# Side-chain changes in a minibinder for a Paenibacillus amidase domain-containing protein

The starting design is a helical binder of 64 residues, set against a largely β-stranded surface of an amidase domain-containing protein from Paenibacillus. All structures and binding effects described here come from computation, not experiment.

Target sequence: MELRLEDTRNLRSKAWPNSGVGDRAYLKSLKEAALKGALPGRTDVKIGMTLQNAQKKLGKPTSRSNEEWGAFYYYSKFGVGFDSYMHELTNKSRIAVFDLYNEKQNLSPWNVKIWMGKPSSEYYNEVVGGYEMVYELGNHAIVFNYEEEEDLIDFTSIY

Starting binder: MSEEKREIAKEIVRETLASLREQGVTEPTEAEVKTEAYKQYGARKFSMPVDLYLAEILEEVQAE

Backbone model:
Amino acid sequence: MELRLEDTRNLRSKAWPNSGVGDRAYLKSLKEAALKGALPGRTDVKIGMTLQNAQKKLGKPTSRSNEEWGAFYYYSKFGVGFDSYMHELTNKSRIAVFDLYNEKQNLSPWNVKIWMGKPSSEYYNEVVGGYEMVYELGNHAIVFNYEEEEDLIDFTSIY
Amino acid sequence: MSEEKREIAKEIVRETLASLREQGVTEPTEAEVKTEAYKQYGARKFSMPVDLYLAEILEEVQAE
């Protein structure tokens, strides 16, 4: 189940300028974090980290969900998905994805392409009912999710 | 990763490699496998079971 990002507000997206300069700086910092597999703003939390270590650094999530391909821990500004379903989740389960909820308010697929260039791939995902625009970055990837070209980015994932 | 999820991951990679062979790519790089798998399965289905373990899974499948 996908969370609706327009239902949550956060200080980070309000502080970010609506200009093309703001988008460029944001995307640069996102790309730098993704190249290291890190949660933006929390370089001590990374893809591949165990649940035990992640919870020590992030604290208790506000909620948890059993998604189609793994358990998710939700925090106010992001979600953390694991390589295990909820019924198999242990302290040794590893982070497989970060979902970032604050980008859709000011970021369009067009602006992403201007500042990040041609995506590695872009396709419609019929299972989720939306487009996935993928930037492969070393052993990691950024995926921008949107429903239609004229819409804003719904949310962004780092793998 | 559970054994069951590992078998799902192997199946995803087998099907991706078969698709690439159909396109004339018989010795794909990891990047080529990821790109094709993203298109075929979507990012979440491919990345959550496979991505952390891709090199390992790919090696196992190719040794079959």

The binder's first helix rests by the target's Trp69 and Tyr85, and its second lies over Tyr123, Val134 and Glu136. Its third helix spans the surface from Trp69 to Tyr159, and the following loop reaches Asp83 and Ala96. Each variant mutates one binder residue of the baseline, the best design up to that point.

## 1. A43H

Binder Ala43 packs against the target's Val143 and Tyr159, while its backbone hydrogen-bonds to Tyr123 and Glu132. The A43H variant looks like a far worse binder in the prediction. No reliable pose emerges, so its contacts cannot be read, but an imidazole ring may fit poorly where a methyl group sits.

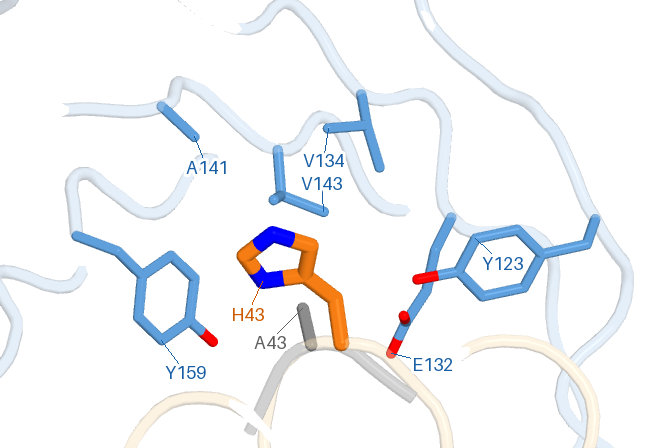
A43H near Tyr123, Glu132, Val143 and Tyr159, with the old side chain gray, the new one orange and target residues blue. In every panel, a dashed line is a polar contact in that particular model; only those that persist from model to model count as bonds in the text.

## 2. K39Q

Binder Lys39 only grazes the target's Ser121 and Tyr123. Here K39Q keeps predicted binding about steady. Glutamine still brushes Tyr123, suggesting that the positive charge contributes little at this edge.

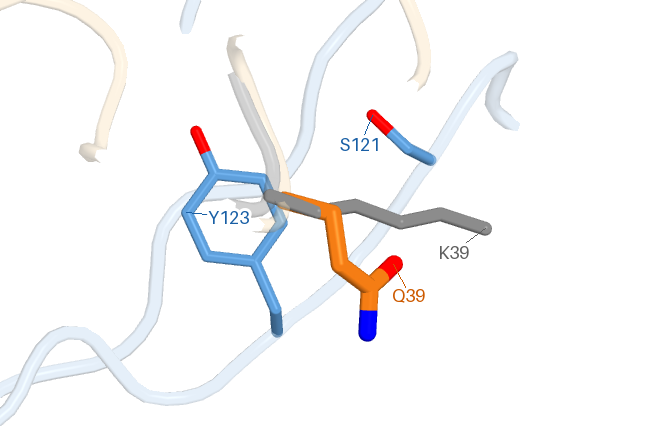
K39Q beside the target's Ser121 and Tyr123.

## 3. D51T

Binder Asp51, in a loop, makes faint contact with the target's Tyr159. With D51T, the target is expected to be held more tightly, and this becomes the baseline. Threonine has no lasting target contact, though binder Lys34 now packs against the target's Glu136. Removing a negative charge near an acidic surface may help, but the contacts do not establish this.

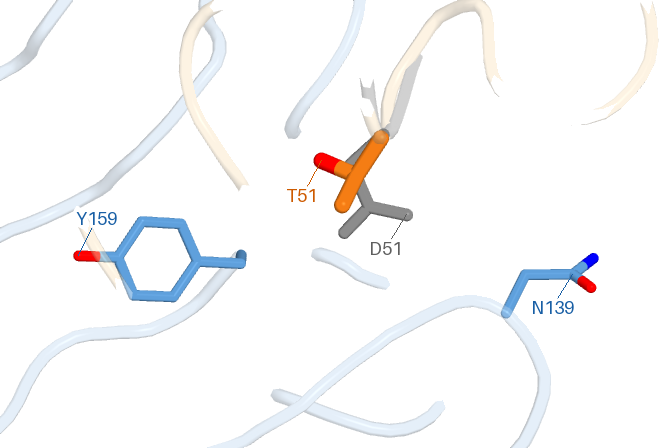
D51T with the target's Asn139 and Tyr159.

## 4. Y38F

Binder Tyr38 lies against the target's Tyr123, Val134 and Glu136, and its backbone hydrogen-bonds to Tyr123. The computed verdict on Y38F is roughly neutral, so tyrosine stays. Phenylalanine preserves these contacts and adds the target's Ala141. The ring probably matters more than its hydroxyl.

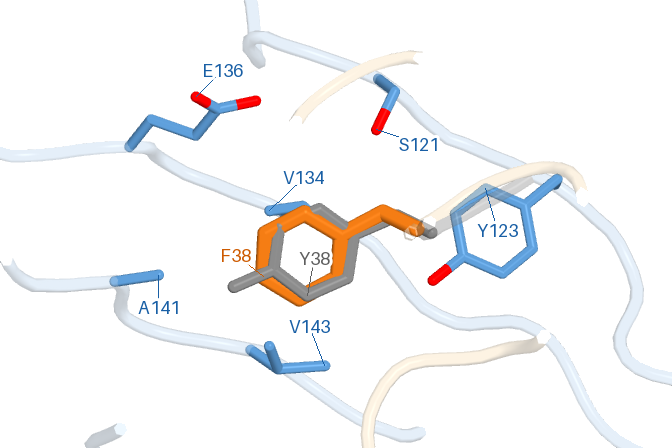
Y38F among the target's Tyr123, Val134, Glu136 and Ala141.

## 5. T35L

Binder Thr35 hydrogen-bonds to the target's Glu136. The T35L variant is modelled as an essentially equivalent binder and is not kept. Leucine packs against the target's Ser120, while binder Tyr38 takes up a hydrogen bond to Glu136 and loses its backbone bond to Tyr123. The gains and losses plausibly cancel.

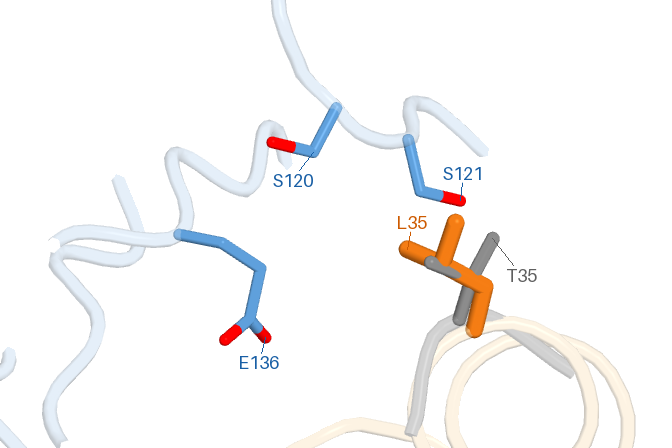
T35L near the target's Ser120, Ser121 and Glu136.

## 6. R44K

Binder Arg44 forms a salt bridge with the target's Asp99 and a hydrogen bond with Tyr159. R44K appears strongly detrimental to predicted binding. Lysine keeps the salt bridge and packs against the target's Trp69, Phe72 and Tyr159, but binder Thr35 and Tyr38 lose their hydrogen bonds. Charge alone seems insufficient; arginine's flat guanidinium group may help seat the binder.

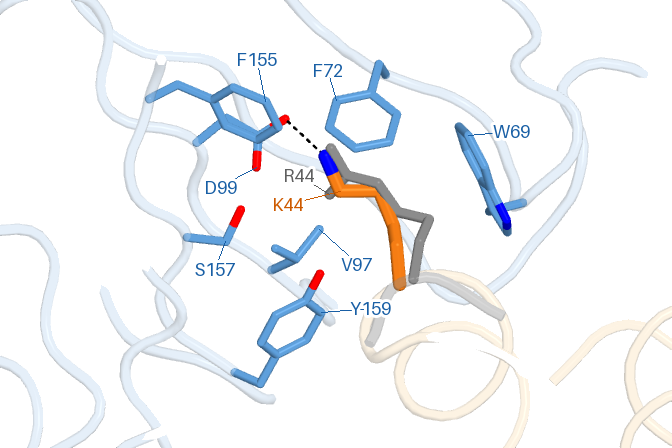
R44K with the target's Trp69, Phe72, Asp99 and Tyr159.

## 7. R44I

Binder Arg44, linked to the target's Asp99 and Tyr159, now becomes isoleucine. The R44I variant is predicted to be a much worse binder. Isoleucine packs only against the target's Trp69, and binder Tyr38 comes away from Tyr123. A short, branched side chain probably cannot span this site.

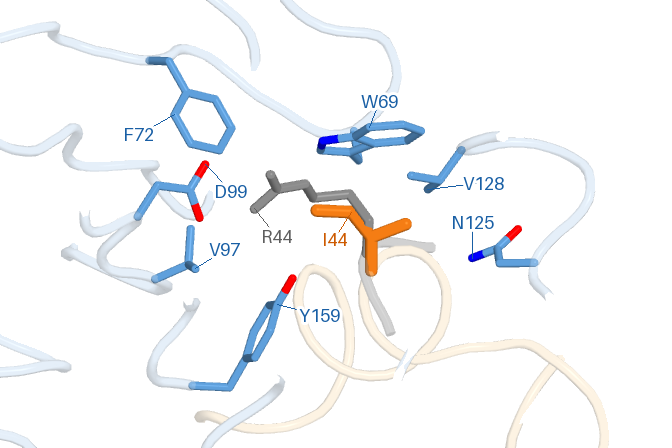
R44I with the target's Trp69, Phe72, Asp99 and Tyr159.

## 8. S47F

Binder Ser47 rests against the target's Tyr159. Here S47F sharply lowers computed binding. Phenylalanine touches both Tyr159 and the target's Ala141, but binder Arg44 shifts its hydrogen bond from Tyr159 to the target's Ser157. The added bulk may disturb the fit around Tyr159.

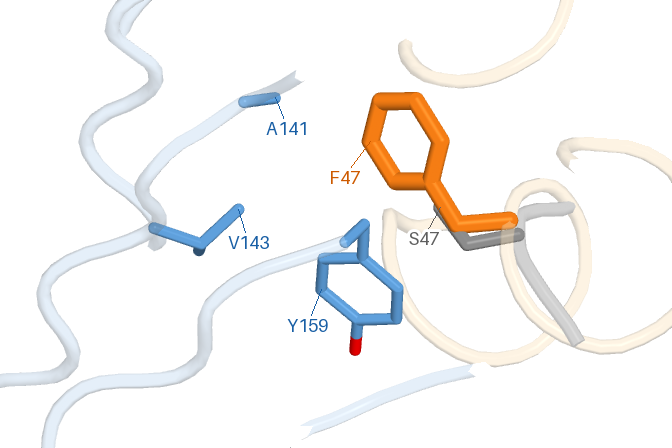
S47F beside the target's Ala141, Val143 and Tyr159.

## 9. Y38W

Binder Tyr38 covers the target's Tyr123, Val134 and Glu136. Should Y38W be adopted, the target is expected to be held far more weakly. Tryptophan keeps the backbone bond and the Val134 contact, but trades packing on Tyr123 and Glu136 for the target's Ala141 and Tyr159. Binder Arg44 loses its bond to Tyr159. The patch seems sized for a single ring.

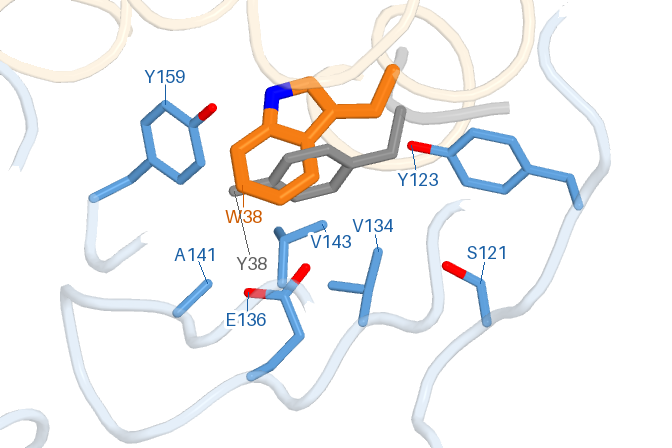
Y38W among the target's Tyr123, Val134, Glu136, Ala141 and Tyr159.

## 10. T35A

Binder Thr35 offers its hydroxyl to the target's Glu136. In the model, T35A destabilizes binding. Alanine scarcely reaches Glu136 and, unlike leucine, brings no replacement contact, which likely explains the difference.

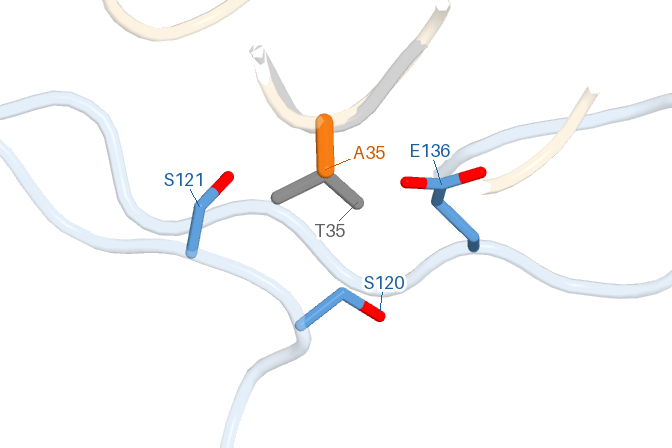
T35A near the target's Ser120, Ser121 and Glu136.

## 11. P49N

Binder Pro49, in the third helix, has no persistent contact with the target. The P49N variant is a predicted improvement and becomes the baseline, retaining D51T. Asparagine just brushes the target's Trp69. Binder Arg44 gains a hydrogen bond to the target's Ser157 and packs against Tyr159, while binder Lys5 lets go of the target's Asp83. Relieving proline's backbone constraint may let the helix settle better.

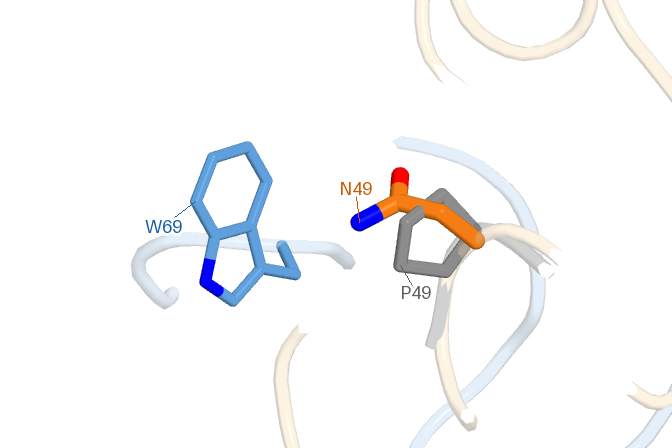
P49N beside the target's Trp69.

## 12. R44Y

Binder Arg44 now engages the target's Asp99, Ser157 and Tyr159. R44Y appears largely inconsequential for predicted binding, and arginine stays. Tyrosine gives up those links, packs against the target's Trp69 and Phe72, and bonds through its backbone to Glu132. The salt bridge is thus dispensable on this baseline. A long side chain with a flat end may be what arginine and tyrosine offer and lysine and isoleucine lack.

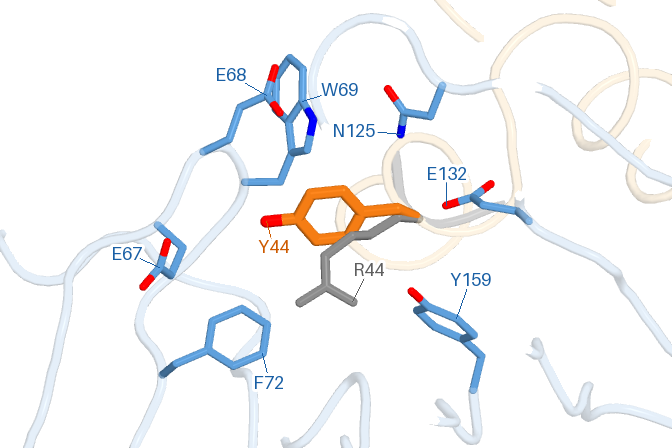
R44Y with the target's Trp69, Phe72, Glu132 and Tyr159.

## 13. L52Q

Binder Leu52 packs against the target's Ala96. The L52Q variant looks like a worse binder in the model. Glutamine hydrogen-bonds to the backbone of the target's Ile95, and binder Arg44 loses hold of Tyr159. The new polar bond apparently does not repay the lost hydrophobic contact.

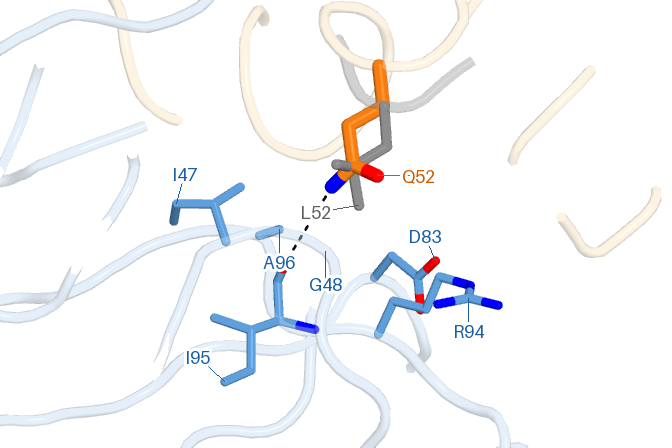
L52Q near the target's Arg94, Ile95 and Ala96.

## 14. K45F

Binder Lys45 lies against the target's Trp69. Here K45F lowers predicted binding. Phenylalanine also packs there, but binder Ile8 loses Trp69 and binder Arg44 loses its hydrogen bond to the target's Tyr159. A rigid ring may crowd the other residues around the tryptophan.

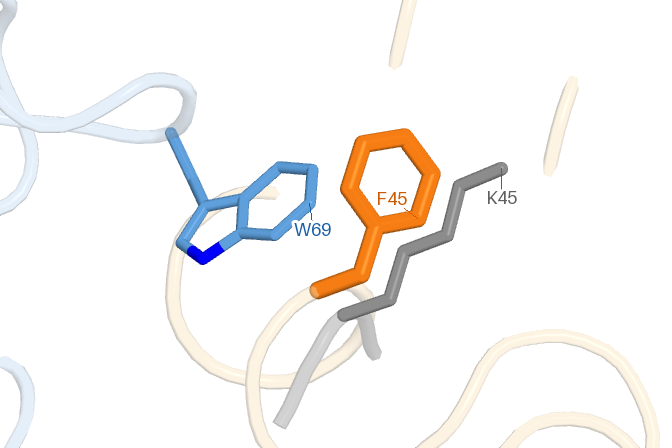
K45F against the target's Trp69.

## 15. K45E

This mutation reverses the charge of binder Lys45, which rests on the target's Trp69. With K45E, the target is expected to be held more tightly, so it joins D51T and P49N in the baseline. Glutamate keeps the Trp69 contact, binder Ala43 regains the target's Val143 and Tyr159, and binder Met48 regains Gly70. The third helix may sit more snugly, though no new salt bridge explains why this charge is preferred.

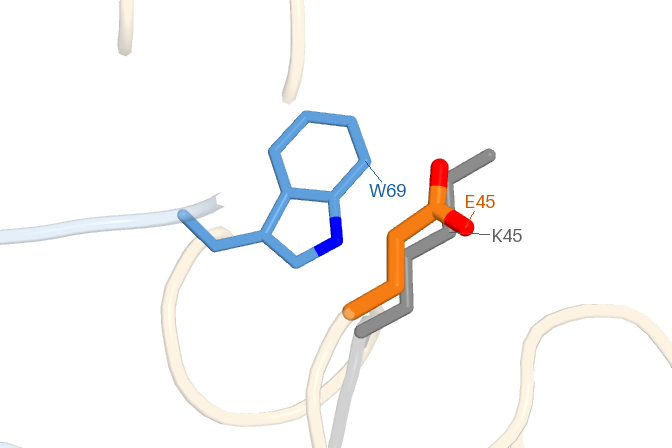
K45E against the target's Trp69.

## 16. Y38F

Y38F returns on the updated baseline, where binder Tyr38 still touches the target's Tyr123, Val134 and Glu136. The computed verdict is again about neutral, and tyrosine remains. Phenylalanine keeps every contact and adds the target's Ala141, further evidence that the hydroxyl is optional.

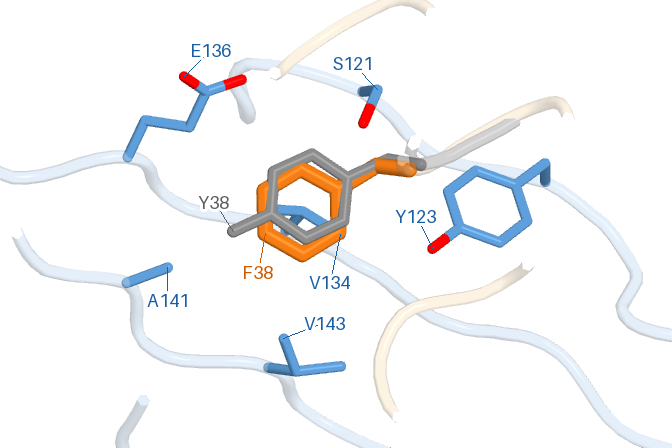
Y38F with the target's Tyr123, Val134, Glu136 and Ala141.

## 17. E45P

Binder Glu45 packs against the target's Trp69 from within the third helix. The E45P variant is modelled as a severely impaired binder. Proline still touches Trp69, but binder Thr35 loses its bond to the target's Glu136 and binder Ala43 loses Tyr159. Lacking an amide hydrogen, proline likely distorts the helix.

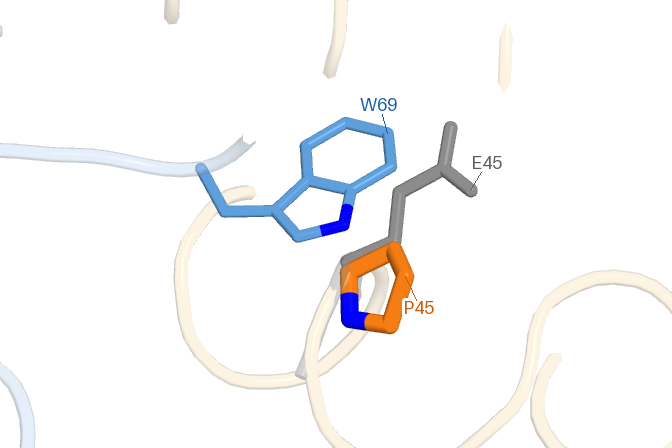
E45P against the target's Trp69.

## 18. M48Y

Binder Met48 nestles among the target's Trp69, Gly70, Phe72, Gly81 and Val97. M48Y appears highly detrimental to predicted binding. Tyrosine keeps these contacts except Phe72, and binder Ile8 loses Trp69. Flexible methionine probably follows this glycine-lined hollow better than a rigid, polar-tipped ring.

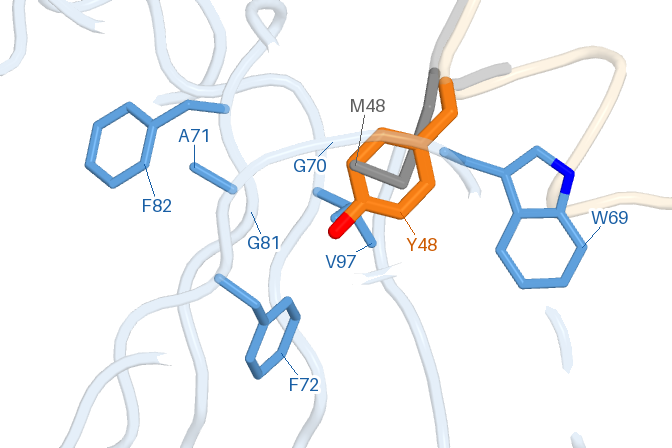
M48Y among the target's Trp69, Gly70, Phe72, Gly81 and Val97.

## 19. A43W

Binder Ala43 touches the target's Val143 and Tyr159, with backbone bonds to Tyr123 and Glu132. The A43W variant is predicted to be a worse binder. Tryptophan adds packing on the target's Val134, Glu136 and Ala141, but both backbone bonds disappear, as do the hydrogen bonds of binder Thr35 and Tyr38. Together with the histidine result, this suggests that bulk here prevents a close backbone approach.

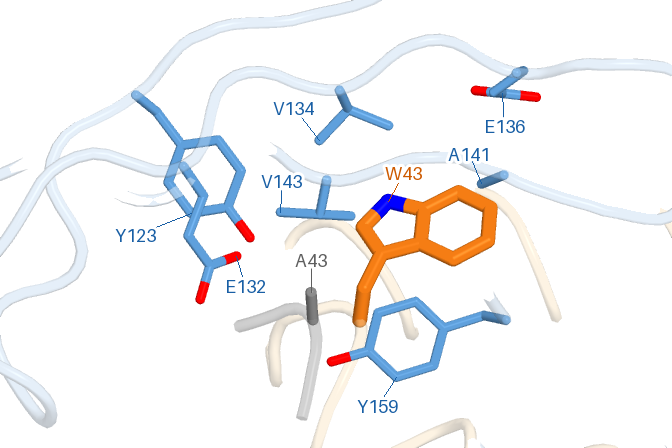
A43W among the target's Tyr123, Glu132, Val134, Glu136, Ala141, Val143 and Tyr159.

## The final design and what the target favors

The best design is K45E/P49N/D51T. It has a confidently modelled interface and is predicted to bind far better than the start.

Final binder: MSEEKREIAKEIVRETLASLREQGVTEPTEAEVKTEAYKQYGAREFSMNVTLYLAEILEEVQAE

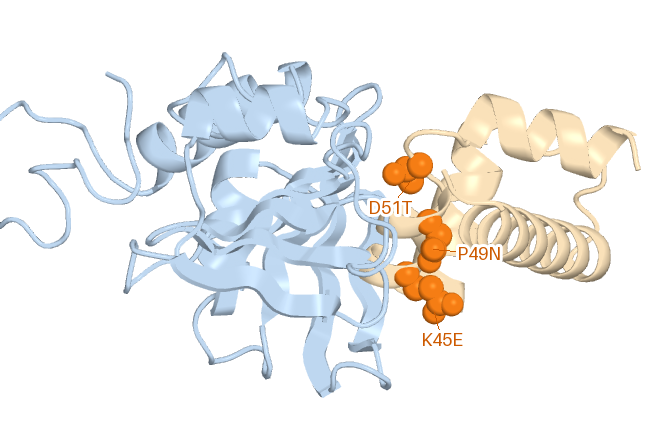
The final complex, with the target pale blue, the binder pale orange and the side chains that differ from the start as orange spheres.

The predictions favor preserving the binder's core contacts. Position 38 suits a single aromatic ring over the target's Tyr123 and Val134. Small residues at 43 and 47 fit beside the target's Tyr159, with the backbone at 43 bonding to Tyr123 and Glu132. Position 44 takes arginine reaching the target's Asp99, or tyrosine against Trp69 and Phe72. Methionine at 48 fills the hollow by the target's Val97, leucine at 52 covers Ala96, and position 35 prefers threonine or leucine to alanine.

The predicted gains come from the margins of that core: glutamate at binder position 45, asparagine at 49 and threonine at 51, none of which adds a firm target contact of its own. The predictions disfavor larger rings at 38, bulky rings at 43, 47 and 48, lysine or isoleucine at 44, phenylalanine or proline at 45, and glutamine at 52.